Nanobody substitutions against an SgcJ/EcaC family oxidoreductase

The target is an SgcJ/EcaC family oxidoreductase from Pseudomonadota.

Target sequence: MSQDPVQVVMQMIKAWDDRDGDKIADLFTEDGVLHSMMIDPIKGRENIRPRMKFLVDNASYMKIEPRNIAVKGNTVFLERTDNFTFKGHSGKVPVVGVLEIRDGKVAEWREYYDRKELLEAMGVGEDF

Starting nanobody, numbered sequentially along the chain: QVQLQESGGGLVQAGGSLRLSCAASGTTSIIFLMGWYRQAPGKERELVAGIFDNGGTKYADSVKSRFTISRDNAKNTVYLQMNSLKPEDTAVYYCAADQLFRSGPAYWGQGTQVTVSS

The predicted pose of the binder on its target:
Amino acid sequence: MSQDPVQVVMQMIKAWDDRDGDKIADLFTEDGVLHSMMIDPIKGRENIRPRMKFLVDNASYMKIEPRNIAVKGNTVFLERTDNFTFKGHSGKVPVVGVLEIRDGKVAEWREYYDRKELLEAMGVGEDF
Amino acid sequence: QVQLQESGGGLVQAGGSLRLSCAASGTTSIIFLMGWYRQAPGKERELVAGIFDNGGTKYADSVKSRFTISRDNAKNTVYLQMNSLKPEDTAVYYCAADQLFRSGPAYWGQGTQVTVSS
């Protein structure tokens, strides 16, 4: 019985909203890929985990607000706004993600956003 | 932008100890992952030890019981305590720092020589 790809994505959204870095990582396949499309990808669940934990452990607020969701097979297109307070800096950033679902987990997550806008909202420099 | 400055290298007899330091400057952000790589003559640069902002560590198998990495997040500085040094630890040691959203080091120090004599 295969899992609904949208259900997998909603579990991921909840994990981010809960700021649960380990749960976020565990929702990737072992070979999962997280890829902000303007930079090199992060390959592997165990490379993703410490980065997700860093983000959520330094946030006092996280809320992902979906705008549009579309599905083609096991590919989910998620247009959303990410709302956060990161180390005292509050931001509201539009993002489009494309998530490839395999075996009830995220095998690849491609992220399309304005990197300068995100970094400015987080209060960090380009070296981040 | 980010600049890494190593110190603490030198010549030491086998069985001895050295403590390397690496201070990061040019950023106000906490650096997600810092660590040490080494390169011996004729060999590829290899990871020695890394430490995440939260204190989690990783080590090459060849150094696990002998080297200890630590960090001071307030100073963006990492330390490598190297005990029970062996001649095969002879290398140039490079401090490295990773960016959060990409794999692999984005910034490198100039390197500090560690030489272990028998």
């Amino acid at each position: 019985m295969s899992q609904d790809p949208v259900q997998v994505v909603m579990q991921m959204i909840k994990a981010w909203d809960d700021r649960d870095g380990d749960k976020i990582a565990d929702l990737f396949t072992e070979d999962g890929v997280l890829h902000s499309m303007m930079i090199d990808p992060i390959k592997g669940r165990e490379n993703i985990r410490p980065r997700m934990k860093f983000l959520v452990d330094n946030a006092s607020y996280m809320k992902i607000e979906p705008r549009n969701i579309a599905v083609k097979g096991n590919t989910v297109f998620l247009e959303r706004t990410d709302n956060f307070t990161f180390k005292g800096h509050s931001g509201k950033v539009p993002v489009v993600g494309v998530l490839e679902i395999r075996d009830g987990k995220v095998a690849e997550w491609r992220e399309y956003y304005d990197r300068k806008e995100l970094l400015e909202a987080m209060g960090v420099g380009e070296d981040f | 932008q980010v600049q890494l400055q190593e110190s603490g290298g030198g010549l030491v007899q086998a069985g001895g100890s050295l403590r390397l330091s690496c201070a990061a400057s040019g950023t106000t952000s906490i650096i997600f992952l810092m660590g040490w790589y080494r390169q011996a003559p004729g060999k590829e640069r290899e990871l020695v030890a890394g430490i995440f902002d939260n204190g989690g560590t990783k080590y090459a198998d060849s150094v696990k019981s002998r080297f200890t990495i630590s960090r001071d997040n307030a100073k963006n500085t990492v330390y490598l305590q190297m005990n029970s040094l062996k001649p095969e630890d002879t290398a140039v040691y490079y401090c490295a720092a990773d960016q959060l959203f990409r794999s692999g080091p984005a910034y490198w120090g100039q390197g500090t020589q560690v030489t272990v004599s028998s």

All structures and outcomes here are computed predictions, and none has been checked by experiment.

1. Q: What does Ile30Leu + Leu33Ala + Gln99Asp do to the starting nanobody? A: It is predicted to strengthen binding greatly, and this variant becomes the template, the design on which further substitutions are made. In CDR1, Ile30 only grazes target Phe54 and Lys87, whereas Leu30 packs against target Phe86 and Val124, nonpolar partners that suit leucine. Binder position 33 has no steady contact before or after. In CDR3, Gln99 rests on target Asp127 and Phe128, while Asp99 just reaches target Arg51. The pose also shifts: binder Ser29 gains a backbone hydrogen bond to target Lys87, and binder Phe101 gains target Leu118 and Leu119. The added hydrophobic packing probably helps, but no single substitution can take the credit.

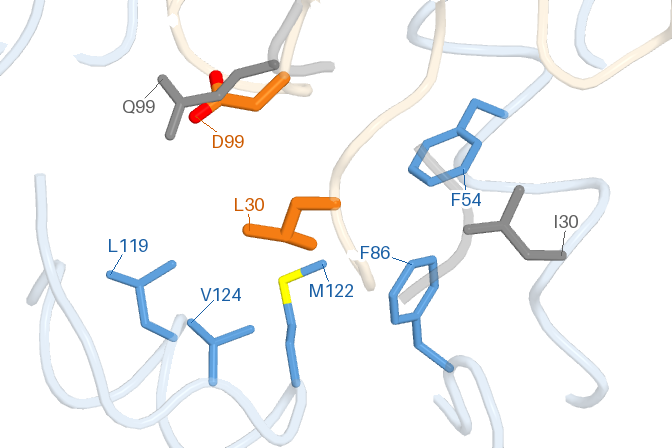
Ile30Leu + Gln99Asp near target Phe54, Phe86 and Val124, with the old binder overlaid on the new pose, old side chains gray, new ones orange and target residues blue. In every panel, a dashed line is a polar contact in that particular model; some don't hold up in repeat predictions, and the text doesn't count them.

2. Q: How does the charge reversal Arg102Glu in CDR3 fare? A: Predicted binding is essentially unchanged, and the template keeps Arg102. Both residues hydrogen-bond to target Arg51 through the backbone, though only the arginine also leans on target Phe128. A backbone bond needs no particular side chain, which may be why either charge is tolerated.

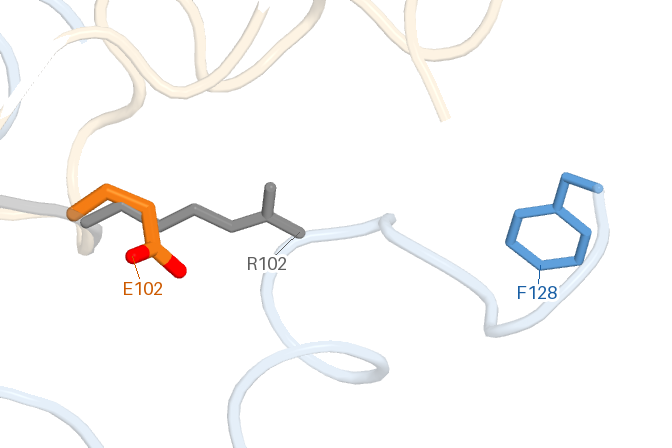
Arg102Glu beside target Phe128.

3. Q: What follows from Ile31Val + Phe52Pro + Arg102Asn? A: The variant is far inferior by the score and is dropped. In the template, Ile31 brushes target Phe54, Phe52 in CDR2 lies against target Pro50, and Arg102 contacts target Arg51 and Phe128. The variant cannot be placed reliably, so its contacts are unknown. Proline removes an aromatic ring and may distort CDR2, but its effect cannot be separated from the other two.

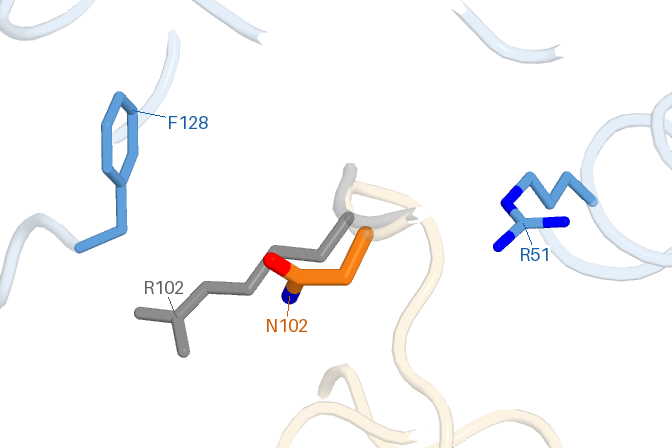
Arg102Asn overlaid on the template's pose, with target Arg51 and Phe128.

4. Q: What happens with Phe32Val + Phe52Thr + Phe101Ile? A: The combination is computed to be highly unfavorable, so the template stays. Each CDR gives up a ring: Phe32 covers target Pro50, Arg51 and Phe54; Phe52 meets target Pro50; and Phe101 sits among target Ile39, Arg115, Leu118, Leu119 and Met122. No dependable pose emerges for the variant. The smaller side chains presumably cannot cover the same largely nonpolar surface.

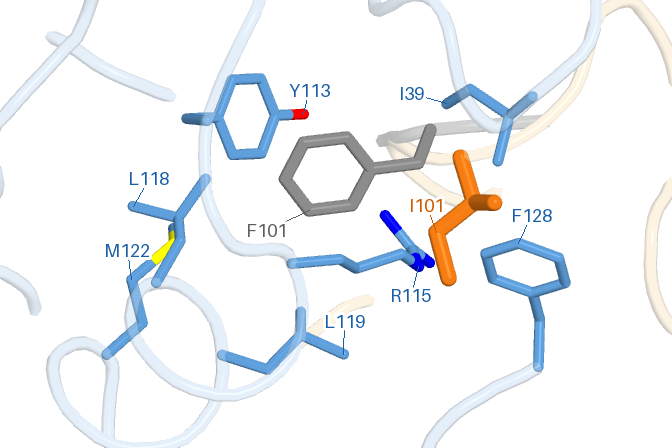
Phe101Ile superimposed on the template's pose, among target Ile39, Leu118, Leu119 and Met122.

5. Q: How does Thr27Tyr + Leu30Trp in CDR1 compare with the template? A: It is predicted to weaken binding sharply and is not kept. Binder position 27 stays peripheral, skimming target Gly125 instead of Glu126. Trp30 retains target Val124 but trades Phe86 for Phe128. Elsewhere, binder Ser103 gains packing and a hydrogen bond with target Asp40, while binder Phe101 loses target Ile39. The bulky indole may seat the loops differently, although the tyrosine could also contribute.

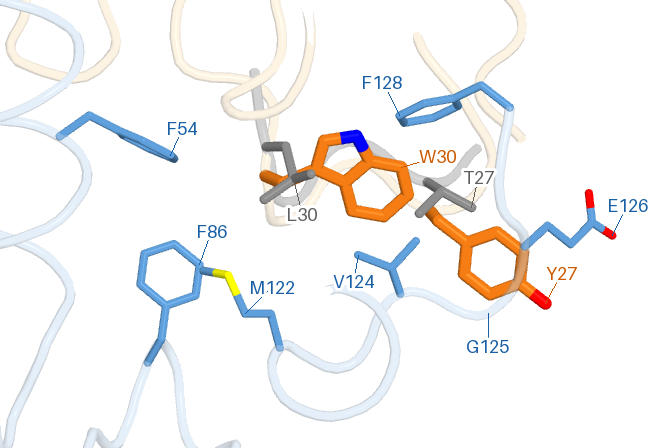
Thr27Tyr + Leu30Trp with target Phe86, Val124, Gly125, Glu126 and Phe128.

6. Q: What is the effect of Asp53Leu in CDR2? A: By the score it is far inferior, and Asp53 stays. The aspartate lies against target Phe54 and hydrogen-bonds to target Asn58, while the leucine variant has no trustworthy pose. Leucine's side chain cannot make that bond, but this does not show that the bond is essential. The contacts leave the size of the loss unexplained.

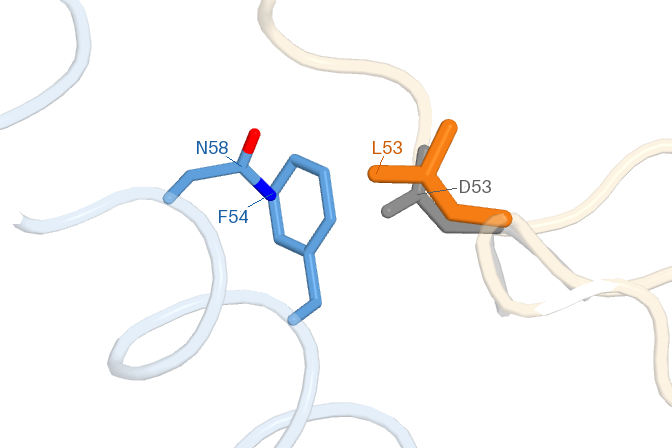
Asp53Leu overlaid on the template's pose, beside target Phe54 and Asn58.

7. Q: What does Phe101Val do on its own? A: It is predicted to weaken binding greatly, so Phe101 is retained. Valine keeps target Arg115 and picks up Phe128, but loses target Ile39, Leu118, Leu119 and Met122. The backbone hydrogen bond from binder Leu100 to target Arg51 also disappears. Being nonpolar is apparently not enough here: the side chain seems to need the reach and breadth to span this hydrophobic patch.

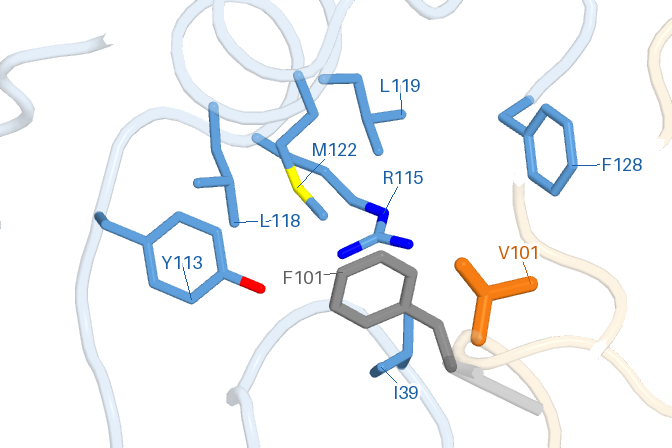
Phe101Val among target Ile39, Arg115, Leu118, Leu119, Met122 and Phe128.

8. Q: And Leu30Val on its own? A: This substitution is computed to be unfavorable and is set aside. Where leucine packs against target Phe86 and Val124, valine makes only glancing contact with them and with target Phe54. Binder Leu100 loses its bond to target Arg51, and binder Phe101 loses target Ile39 and Leu118. In this template, the fit of CDR1 appears to influence how CDR3 sits.

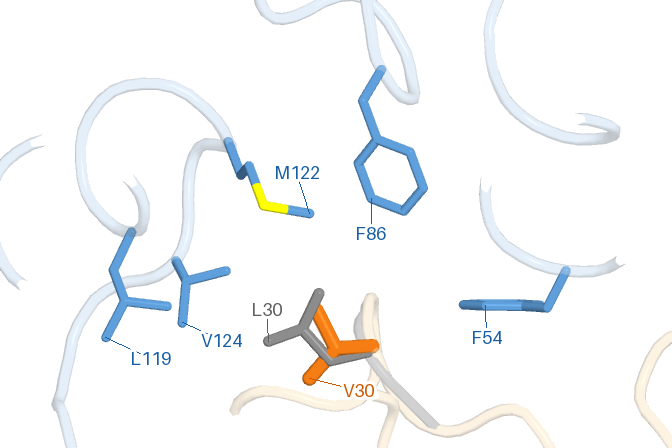
Leu30Val near target Phe54, Phe86 and Val124.

9. Q: What comes of Leu30Ser + Asp53Thr? A: The pair is far inferior by the score, leaving the template in place. Ser30 holds target Val124 but not Phe86, and Thr53 holds target Phe54 without the hydrogen bond to Asn58. Binder Leu100 and Phe101 lose the same contacts as in variant 8. That disturbance of CDR3 may matter more than the local losses, though neither substitution is isolated.

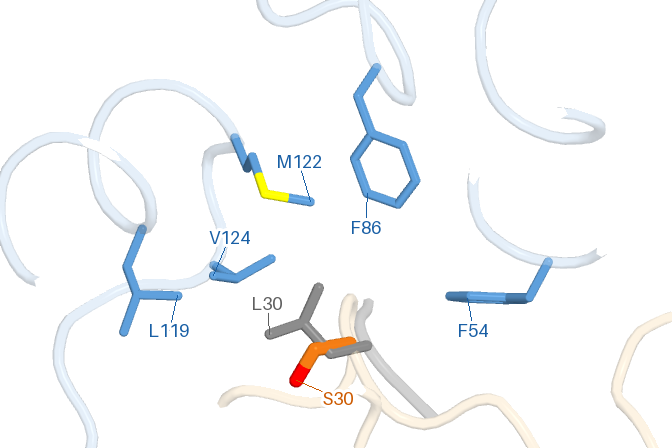
Leu30Ser with target Phe54, Phe86 and Val124.

10. Q: How does Ser103Pro in CDR3 fare? A: It is predicted to strengthen binding, and the variant becomes the template. Serine only skims target Pro41, Ile42 and Arg51, whereas proline settles against target Asp40 and Pro41. Binder Asp99 gains a backbone hydrogen bond to target Arg51. Proline adds nonpolar surface and restricts the backbone, which may hold the loop in a suitable shape. The gain comes even though binder Arg102 now lies near target Arg115, another positive charge.

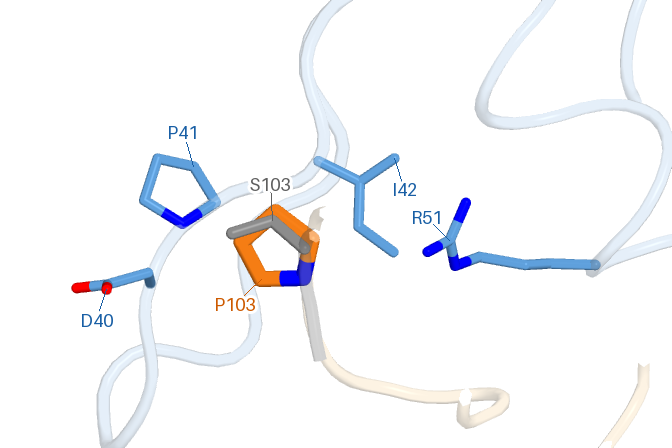
Ser103Pro beside target Asp40, Pro41, Ile42 and Arg51.

11. Q: What does Phe32Asp + Leu100Glu do to this template? A: It is computed to be strongly unfavorable and is discarded. Binder Phe32 covers target Pro50, Arg51 and Phe54, while binder Leu100 packs against target Arg51, Phe54 and Leu55 and bonds to that arginine through the backbone. The variant finds no reliable placement. Acidic groups might look like good partners for arginine, but they replace nonpolar packing on a helix, and burying charge there is probably costly.

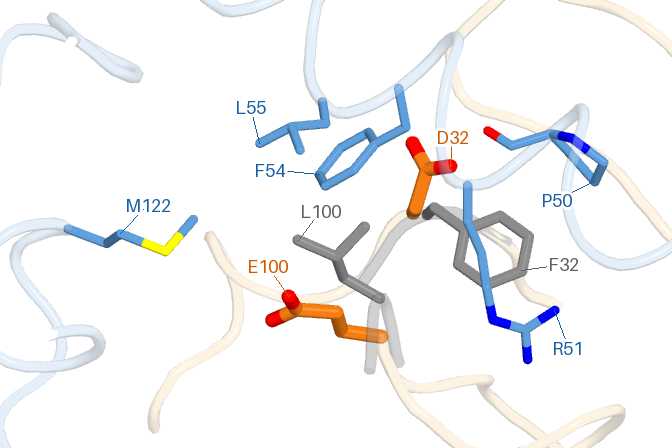
Phe32Asp + Leu100Glu overlaid on the template's pose, with target Pro50, Arg51, Phe54 and Leu55.

12. Q: What is the result of Leu30Phe + Phe101Ser? A: Binding is predicted to weaken greatly, and neither substitution is kept. In the template, Leu30 meets target Phe86 and Val124, and Phe101 meets target Ile39, Leu118, Leu119 and Met122. The variant's pose is too uncertain to give contacts. Small, polar serine likely leaves the hydrophobic patch uncovered, in line with variant 7, while the part played by Phe30 is unknown.

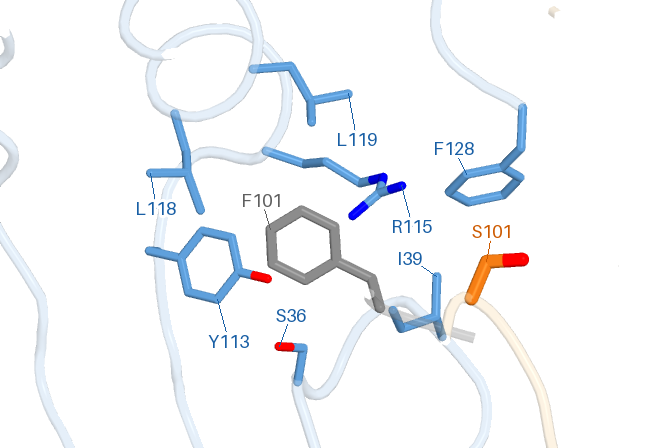
Phe101Ser superimposed on the template's pose, among target Ile39, Arg115, Leu118 and Leu119.

13. Q: How does Gly104Trp in CDR3 compare? A: It is inferior by the score, so Gly104 stays. Despite its size, tryptophan only brushes target Arg51, just as glycine does, and binder Gln1 loses a backbone hydrogen bond to target Glu126. The contacts explain little, though the loop may benefit from glycine's flexibility.

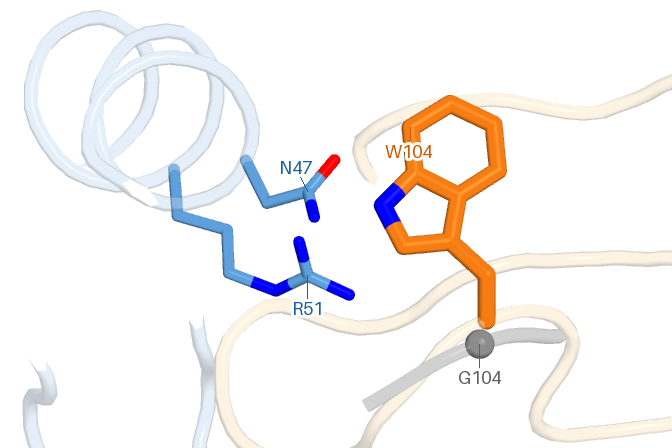
Gly104Trp near target Asn47 and Arg51.

14. Q: What happens with Ser29Phe + Asp53Tyr + Pro103Ser? A: The set is computed to be very unfavorable, and the template stands. Phe29 keeps serine's backbone bond to target Lys87 and adds packing against target Phe86, Lys87, His89 and Val124. Tyr53 gives up target Asn58 but hydrogen-bonds to target Asp57 and the backbone of Lys53 and Phe54, while lying against Phe54 and Asp57. Ser103 loses proline's packing, and the bonds from binder Asp99 to target Arg51 and binder Gln1 to target Glu126 vanish. Undoing variant 10 probably accounts for some of the loss. A richer set of contacts does not guarantee a better prediction.

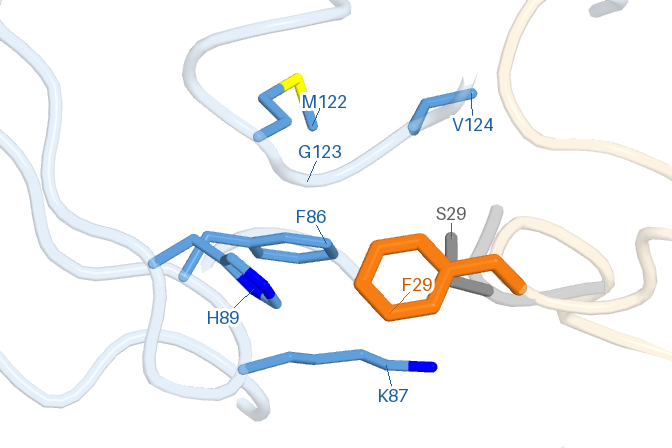
Ser29Phe with target Phe86, Lys87, His89 and Val124.

15. Q: What follows from Ile31Gln + Leu100Ala + Pro103Ser? A: Far inferior by the score, this variant is not carried forward. It yields no credible pose. In the template, Ile31 hardly reaches target Phe54, but Leu100 packs against target Arg51, Phe54 and Leu55, and Pro103 against target Asp40 and Pro41. Removing both CDR3 packing groups is a plausible cause, though Gln31 may contribute.

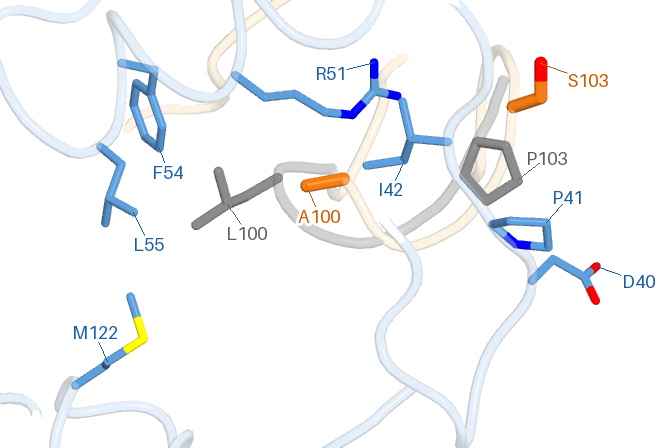
Leu100Ala + Pro103Ser overlaid on the template's pose, with target Asp40, Pro41, Arg51, Phe54 and Leu55.

16. Q: What is the effect of Phe32Trp + Asp53Asn + Arg102Ser? A: It is predicted to weaken binding severely, so the template is unchanged. The original residues contact target Pro50, Arg51, Phe54, Asn58 and Phe128 between them, and their replacements cannot be located with confidence. Since binder position 102 tolerates glutamate, suspicion falls more on the larger ring at 32 or the amide at 53, but this remains an inference.

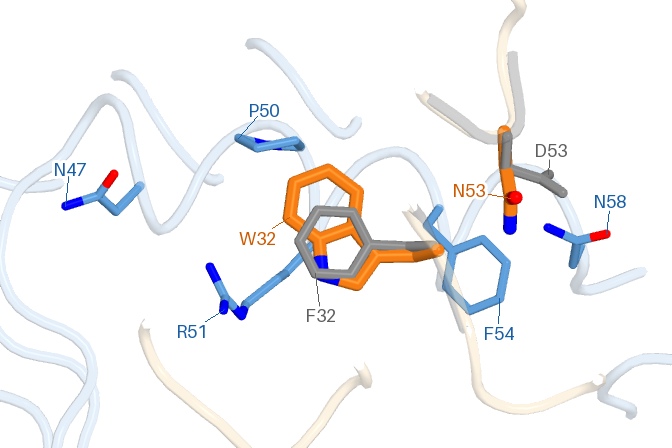
Phe32Trp + Asp53Asn superimposed on the template's pose, near target Pro50, Arg51, Phe54 and Asn58.

17. Q: How does Leu30Thr + Asp53Trp fare? A: It is superior by the score and becomes the template. Thr30 keeps target Val124 and lets go of Phe86. Trp53 loses the hydrogen bond to target Asn58 but spreads across target Lys53, Phe54 and Asp57. Binder Pro103 gains target Ile42, binder Arg102 is no longer close to target Arg115, and binder Gln1 loses its bond to target Glu126. A broad indole on the helix and less charge repulsion may outweigh the losses, but neither substitution is tried alone.

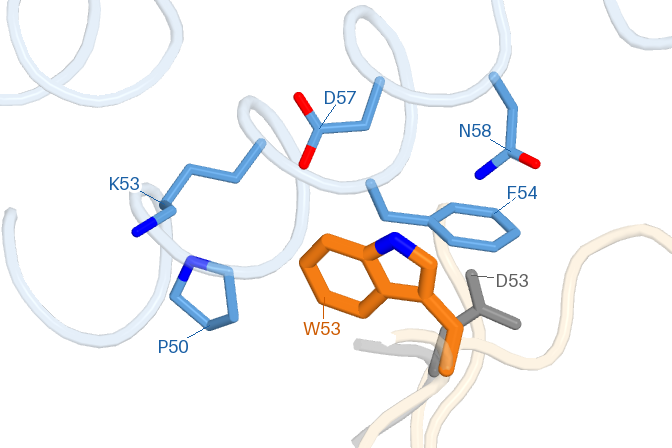
Asp53Trp beside target Lys53, Phe54, Asp57 and Asn58.

The best design overall is variant 17, which differs from the start by Ile30Thr + Leu33Ala + Asp53Trp + Gln99Asp + Ser103Pro. It is far superior to the starting nanobody by the score, and its interface is predicted with confidence.

Final sequence: QVQLQESGGGLVQAGGSLRLSCAASGTTSTIFAMGWYRQAPGKERELVAGIFWNGGTKYADSVKSRFTISRDNAKNTVYLQMNSLKPEDTAVYYCAADDLFRPGPAYWGQGTQVTVSS

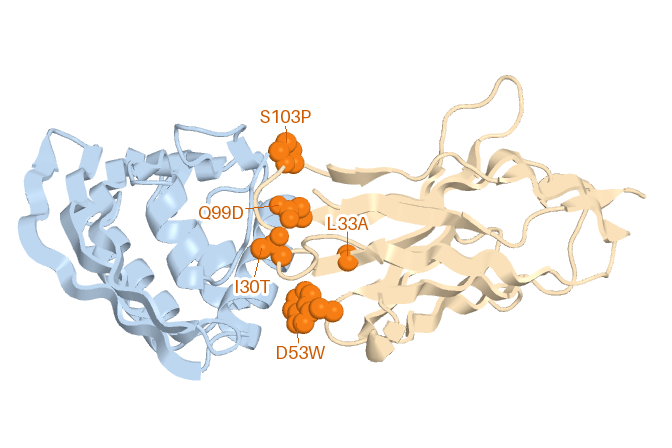
The whole final complex, with the target pale blue, the binder pale orange and side chains that differ from the start as orange spheres.

For this target, the predictions favor a mostly hydrophobic interface supported by backbone hydrogen bonds. The clearest preferences are a large aromatic at binder position 101, where phenylalanine spans target Ile39, Leu118, Leu119 and Met122, and proline at 103, against target Asp40 and Ile42. Binder Phe32, Phe52 and Leu100 cover the target helix from Pro50 to Leu55 and appear worth keeping, although they are only changed in combinations. The backbone of binder Asp99, Leu100 and Arg102 holds target Arg51, and position 102 accepts either charge. Binder positions 30 and 53 are best judged together: leucine with aspartate does well in the predictions, and threonine with tryptophan does better.

The predictions argue against shrinking binder Phe101, and against valine at 30, leucine at 53 or tryptophan at 104. With less certainty, because the evidence comes from combined substitutions, they also disfavor aromatic bulk at binder position 30 and small or acidic side chains at 32 and 100.